Q: The target is a DUF1579 domain-containing protein from Alteromonadales.

Its sequence is: MKKIIILISTLLTLSNNAWANGNCSEAEYRQFDFWLGQWQVTNKQNDNVSASKISSILDSCVILEEYQTPNGFKGKSLNMYDKQRKVWHQTWTDNSGLLLQLEGTLEGQSMVLKGRGKSAQGALLWHKISWTPNSDGSVRQHWQQSLDDGKTWATLFDGMYRKIKQ

The starting minibinder is: SSEEALKALREFLAKNQDPADAIEKALVKYKDESIATIGQALVDSYKDMDFPDAKEHVKKLEKVLKKYKEEKQ

Structure prediction before any mutation:
């Protein structure tokens, strides 16, 4: 009876250590964690104040974005580090039916993702989005498009994320 | 030249958050049709997007392009 109790205790200790580490624990998976939080989002284009909830899901393997404006626009994205290709990937979709797929890496302090798009007329374009954490805890998001294969970049959205606190 | 105008537009876009402001500055400096053509291409691209910010870009860009057309007359 005493030998069986010792064996069970040893197995439980090993099991706890293995599960405590979890999946997606490598440093690269944390490169976008500065974006986690509940945010108020403003921009220079208008006086709108939007809300964004950025959460860690799937045992910290994925960052979920849930974004909405006061006017009823809503979008979500899934953000993950693809270890095999060593790039970050975002899939965005929204209630206009847009699908946007972006990939890239951390460049300095900024997460920089790019993806191809098409206009309704079939013209190819680039999307580029950067997220830059600031020392005051805010995050700048700058979304640009290029109609000339990266020669010029025009802003679509340039906004500031600030934490919501009561 | 158009190359100089496009270089200036590229610099203004990099410095400005508002593409309408960048197009306007380049048109004031060079009065080049290639800049107006790019401005219209931006209008057409933003019109395909159902983002509130894209609608604001269209409104501002169309005003800039209309003013340029009138001043050319």
């Amino acid at each position: 009876m005493k030998k069986i109790i010792i064996l069970i205790s040893t197995l439980l200790t090993l099991s706890n250590n293995a599960w405590a580490n979890g999946n997606c624990s490598e440093a690269e998976y944390r490169q976008f964690d500065f974006w986690l939080g509940q945010w108020q989002v403003t921009n220079k284009q208008n006086d709108n104040v939007s809300a964004s909830k950025i959460s860690s899901i799937l045992d910290s393997c994925v960052i979920l974005e849930e974004y909405q404006t006061p006017n009823g626009f809503k979008g979500k994205s899934l953000n993950m580090y693809d270890k095999q290709r060593k790039v970050w990937h975002q899939t965005w979709t929204d209630n206009s039916g847009l699908l946007l797929q972006l990939e890239g890496t951390l460049e300095g302090q900024s997460m920089v993702l790019k993806g191809r798009g098409k206009s309704a007329q079939g013209a190819l374009l680039w999307h580029k989005i950067s997220w830059t954490p600031n020392s005051d805890g805010s995050v700048r998001q700058h979304w640009q498009q290029s109609l000339d294969d990266g020669k010029t970049w025009a802003t679509l959205f340039d906004g500031m994320y600030r934490k919501i606190k009561q | 030249s158009s190359e100089e105008a496009l270089k200036a537009l590229r610099e203004f876009l990099a410095k400005n958050q508002d593409p309408a402001d960048a197009i306007e500055k380049a048109l004031v400096k060079y009065k080049d049709e290639s800049i107006a053509t790019i401005g219209q291409a931006l209008v057409d691209s933003y019109k395909d997007m159902d983002f509130p910010d894209a609608k604001e870009h269209v409104k501002k860009l169309e005003k800039v392009l209309k003013k340029y057309k009138e001043e050319k007359q």

A: All structures here, and all verdicts on whether binding strengthens, weakens or holds, are computed rather than measured.

Q: What do the binder replacements D18N and L42R do?

A: Loop residue Asp18 grazes target Gln45, and Leu42 in helix 3 rests against target Leu147 and Ala154. Predicted affinity decreases sharply, with no reliable binding arrangement, so the starting design remains the reference, the best so far. A charge on that nonpolar patch may be responsible, though neither replacement is tested alone.

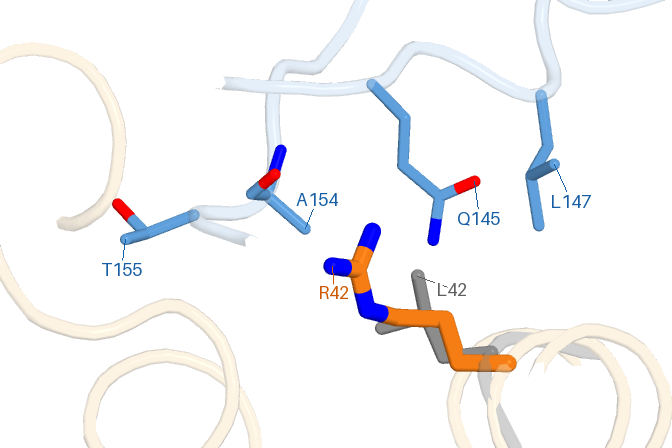
L42R overlaid on the reference pose near target Leu147 and Ala154, with the old side chain gray, the new one orange and target residues blue. Throughout, dashed lines are the polar contacts of just the one model drawn; the text follows the consensus of the predictions, so the two can differ.

Q: What about L13E, in helix 1?

A: Leu13 lies against target Thr152 and Ala154. The mutant shows a large decrease in predicted affinity and cannot be placed with confidence. Glutamate probably pays to shed water there without finding a compensating charge.

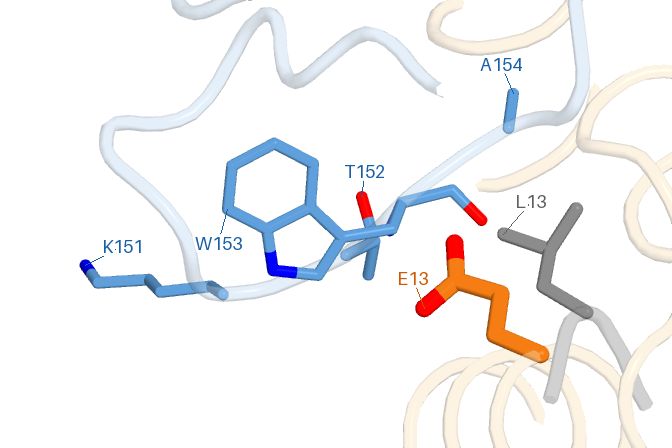
L13E on the reference pose, beside target Thr152 and Ala154.

Q: And R10L, on the same helix?

A: Arg10 hydrogen-bonds to the target's Lys151 backbone and touches Thr152. Predicted affinity decreases steeply, leaving no dependable pose. Leucine cannot make that bond, and this spot may prefer a polar side chain.

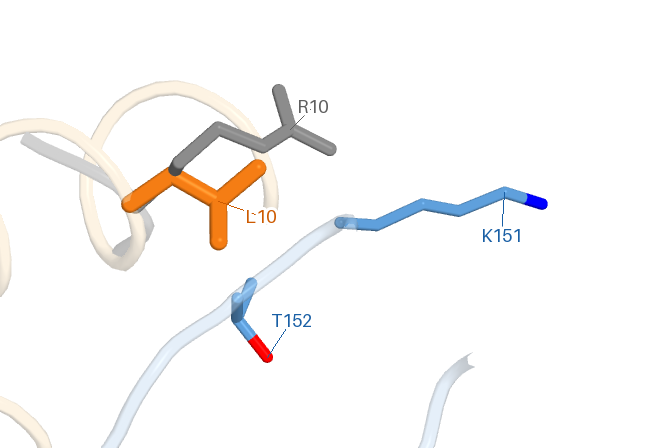
R10L on the reference pose, beside target Lys151 and Thr152.

Q: How does R10Y with M49R fare?

A: This alters the same arginine plus Met49, a loop residue resting on target Leu156. Predicted affinity decreases greatly, and no convincing complex forms. Either losing Arg10's bond or putting a charge against the leucine could explain it.

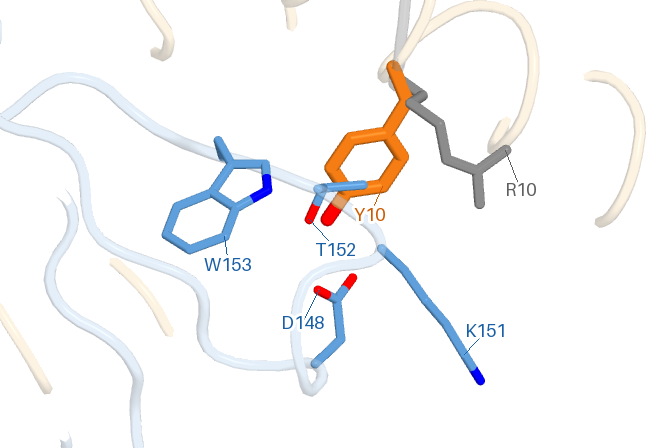
R10Y on the reference pose, near target Lys151 and Thr152.

Q: What happens with M49D, F51D and H57F?

A: All three original residues touch target Leu156. Phe51, in the loop, also meets target Phe73, while His57 in helix 4 hydrogen-bonds to the target backbone at Thr155 and Leu156. There is a large decrease in predicted affinity, with no trustworthy pose. Carboxylates likely suit this greasy surface poorly, and phenylalanine lacks histidine's bonding groups.

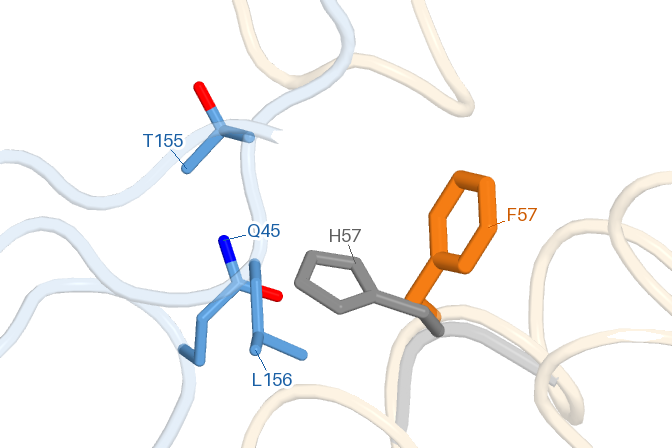
H57F on the reference pose, with target Gln45, Thr155 and Leu156.

Q: And L42T with Y46I, in helix 3?

A: Leu42 covers target Leu147 and Ala154; Tyr46 lies on target Gln145 and Leu156 and bonds to the Thr155 backbone. Predicted affinity decreases sharply, and the binder's placement becomes uncertain. The shorter, branched side chains may fail to reach across the gap.

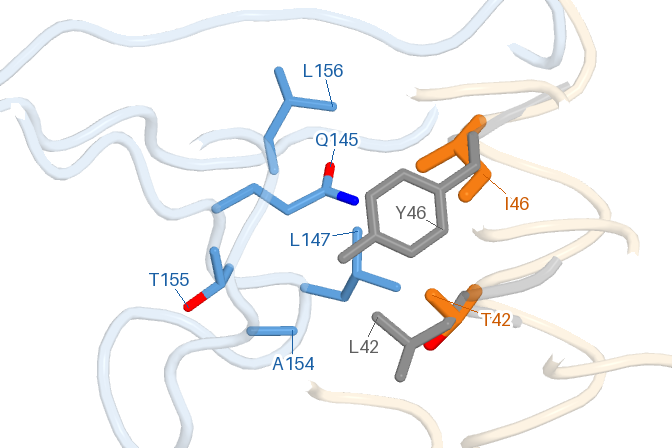
Y46I and L42T on the reference pose, facing target Gln145, Leu147, Ala154 and Leu156.

Q: What does F51L do alone?

A: Phe51 contacts target Phe73 and Leu156. With leucine, predicted affinity decreases. It keeps Phe73 but trades Leu156 for target Trp143, suggesting that it fills this aromatic pocket less well than a phenyl ring.

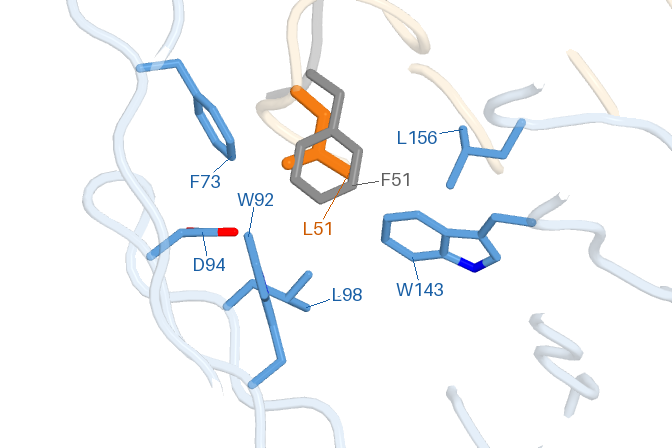
F51L among target Phe73, Trp143 and Leu156.

Q: What about R10K with S45R?

A: Arg10 bonds to the target's Lys151 backbone; Ser45 in helix 3 bonds to target Gln145 and touches Leu147. Predicted affinity decreases heavily, without a credible pose. Arginine may be too bulky for serine's place, though the lysine could contribute.

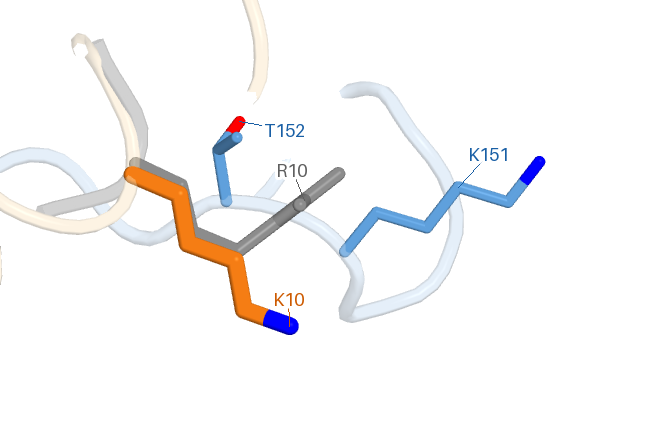
R10K on the reference pose, next to target Lys151 and Thr152.

Q: And D50G?

A: Asp50, in the loop before helix 4, sits against target Ser96. Predicted affinity increases greatly, and this mutant becomes the reference. Gly50 bonds to Ser96 through its backbone, and binder Asp44 reaches target Gln121, although several hydrogen bonds to target Thr155 disappear. Glycine's flexibility, or removal of the charge, may let the loop settle better.

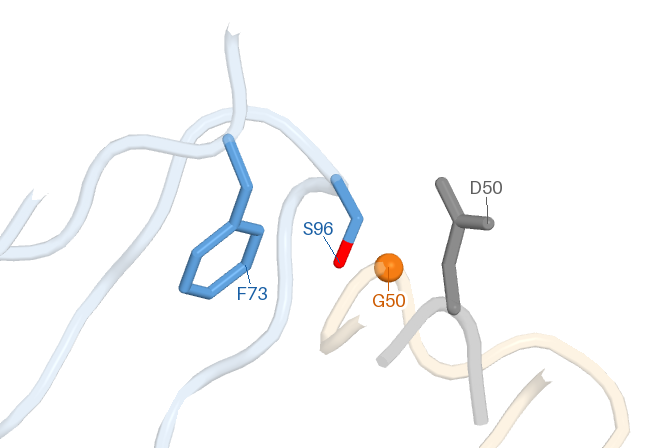
D50G beside target Phe73 and Ser96.

Q: What comes of adding I38Y and D53E?

A: Ile38 in helix 3 has no lasting target contact. Asp53 in helix 4 bonds to target Asn43, Asn46 and Asn48 and touches Phe157. Predicted affinity increases, so both are carried forward. Tyr38 reaches target Leu147, while Glu53 gives up the Asn48 bond, keeps the others and leans on Asn43. Extra reach at either position could be the benefit.

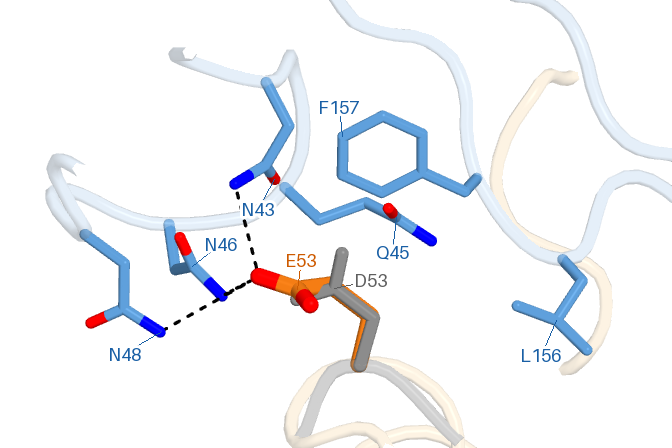
D53E with target Asn43, Asn46, Asn48 and Phe157.

Q: How about R10E, K47R and F51Y?

A: In this reference, Arg10 touches target Thr152, Lys47 in helix 3 touches target Ala120, and Phe51 meets target Phe73. The result is a decrease in predicted affinity. Glu10 retains Thr152, Arg47 loses steady contact, and Tyr51 adds target Tyr67, Trp92, Trp143 and Phe157. Burying a hydroxyl may cost more than those contacts return, but its effect is not isolated.

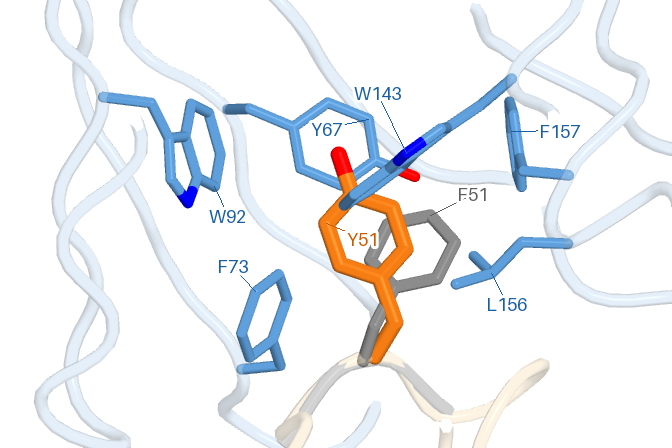
F51Y among target Tyr67, Phe73, Trp92, Trp143 and Phe157.

Q: What do Y46L, G50Y and P52Y do?

A: Tyr46 lies on target Gln145 and Leu156, Gly50 bonds to target Ser96, and Pro52, starting helix 4, touches target Thr69 and Phe73. Predicted affinity decreases steeply. Leu46 loses Gln145, Tyr50 touches Ser96 without the bond, and Tyr52 shifts to target Asn46 and Asn48. Replacing both glycine and proline plausibly distorts the turn.

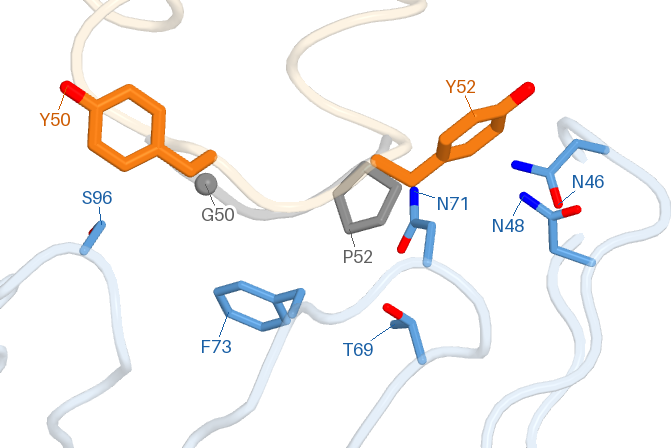
P52Y and G50Y near target Asn46, Asn48, Thr69, Phe73 and Ser96.

Q: And R10N, Y46F and E56N?

A: Arg10 touches target Thr152, Tyr46 sits as before, and Glu56 in helix 4 bonds to target Asn46. Predicted affinity is essentially unchanged, and the reference stays. Asn10 and Phe46 preserve the packing, while Asn56 disengages. Tyr46's ring thus seems to matter more than its hydroxyl, although a new bond from binder Tyr38 to Thr152 might offset losses.

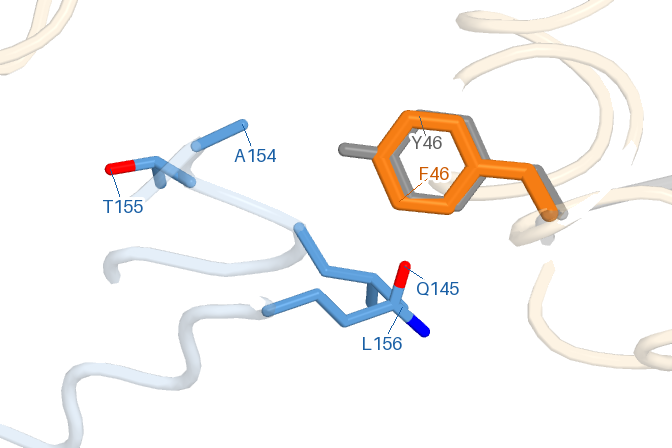
Y46F against target Gln145 and Leu156.

Q: What follows from Q17T, D48G and M49V?

A: Loop residue Gln17 bonds to target Thr155, Asp48 at the end of helix 3 brushes target Ser96 and Ala120, and Met49 contacts target Trp143 and Leu156. An increase in predicted affinity makes this the reference. Thr17 rests on target Thr155 and Asp158, Gly48 makes only glancing contact, and Val49 keeps methionine's partners. Binder Tyr46 regains its bond to the Thr155 backbone, while Gly50 loses its bond to Ser96. Smaller residues may let the loop reseat, but no single replacement can be credited.

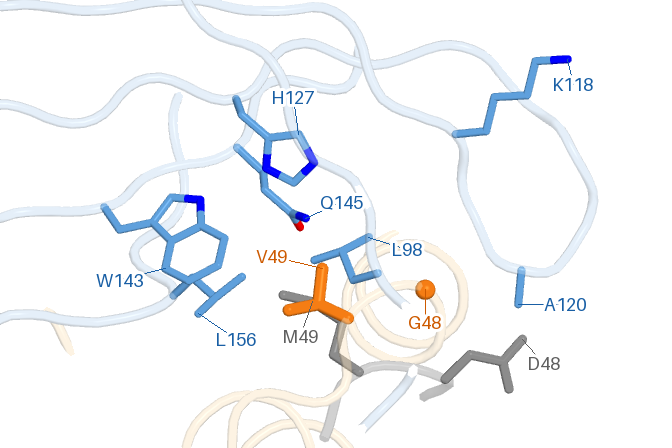
M49V and D48G near target Leu98, Ala120, Trp143 and Leu156.

Q: What about T17P, Y30F and V49I?

A: Thr17 and Val49 have the contacts just described, and Tyr30 in helix 2 has no stable target partner. Predicted affinity holds about level, so these are not kept. Pro17 moves to target Lys44, Phe30 stays uninvolved, and Ile49 retains target Trp143 and Leu156, suggesting room for another aliphatic side chain.

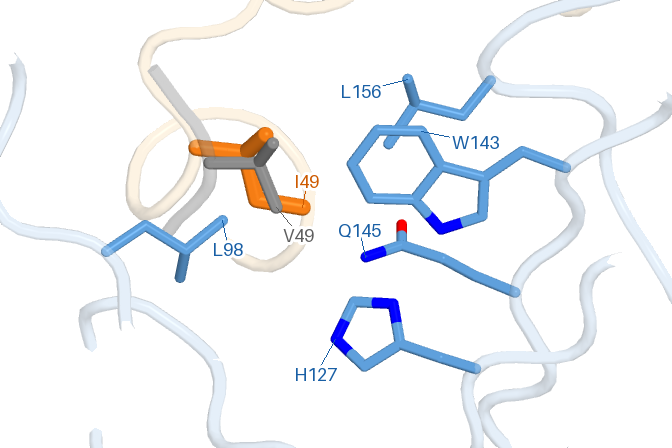
V49I beside target Trp143 and Leu156.

Q: How do R10K, F51W and E53K fare?

A: Arg10 now bonds to target Thr152, Phe51 fills the aromatic pocket, and Glu53 bonds to target Asn43, Asn46 and, through its backbone, Gln45. Predicted affinity decreases. Lys10 only touches Thr152, Trp51 adds target Trp92, and Lys53 exchanges its hydrogen bonds for a salt bridge with target Asp47, which also ends up near binder Glu56. The lost bonds and that repulsion may outweigh the gains.

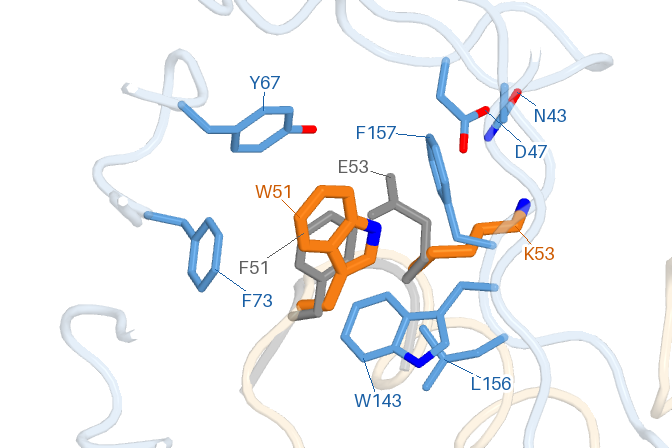
F51W and E53K with target Asn43, Asp47, Phe73, Trp143 and Phe157.

Q: Which design is best overall?

A: The one carrying Q17T, I38Y, D48G, M49V, D50G and D53E, with a confidently modelled interface and predicted affinity far above the start.

Its sequence is: SSEEALKALREFLAKNTDPADAIEKALVKYKDESIATYGQALVDSYKGVGFPEAKEHVKKLEKVLKKYKEEKQ

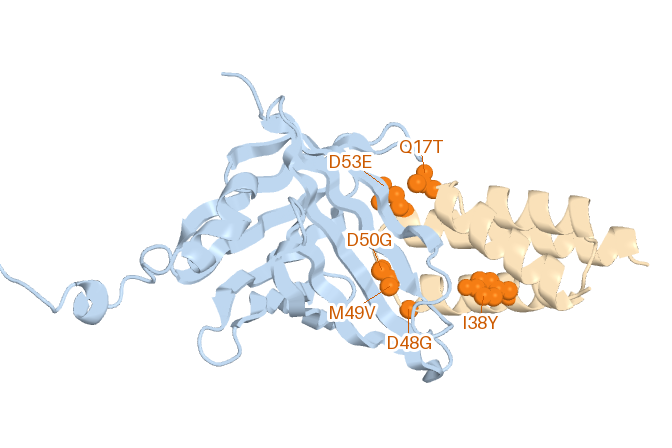
The final complex, with the target pale blue, the binder pale orange and side chains differing from the start as orange spheres.

Q: What does this target want from a binder?

A: The predictions favor a nonpolar center: binder Phe51 among target Tyr67, Phe73, Trp143 and Phe157, with an aliphatic residue at binder position 49 and an aromatic ring at 46 against target Leu156. Binder Leu13, Leu42 and Tyr38 cover the patch around target Leu147 and Ala154. Glycine at binder position 50 gives the clearest single gain.

Around that center they favor hydrogen bonding: binder Glu53 to target Asn43 and Asn46, Ser45 to target Gln145, His57 to the target backbone, and a polar residue at binder position 10. They argue against charges at binder positions 13, 42, 49 and 51, leucine at 10 or 51, and bulk at 45, 50 and 52, though several of those warnings rest on combined replacements.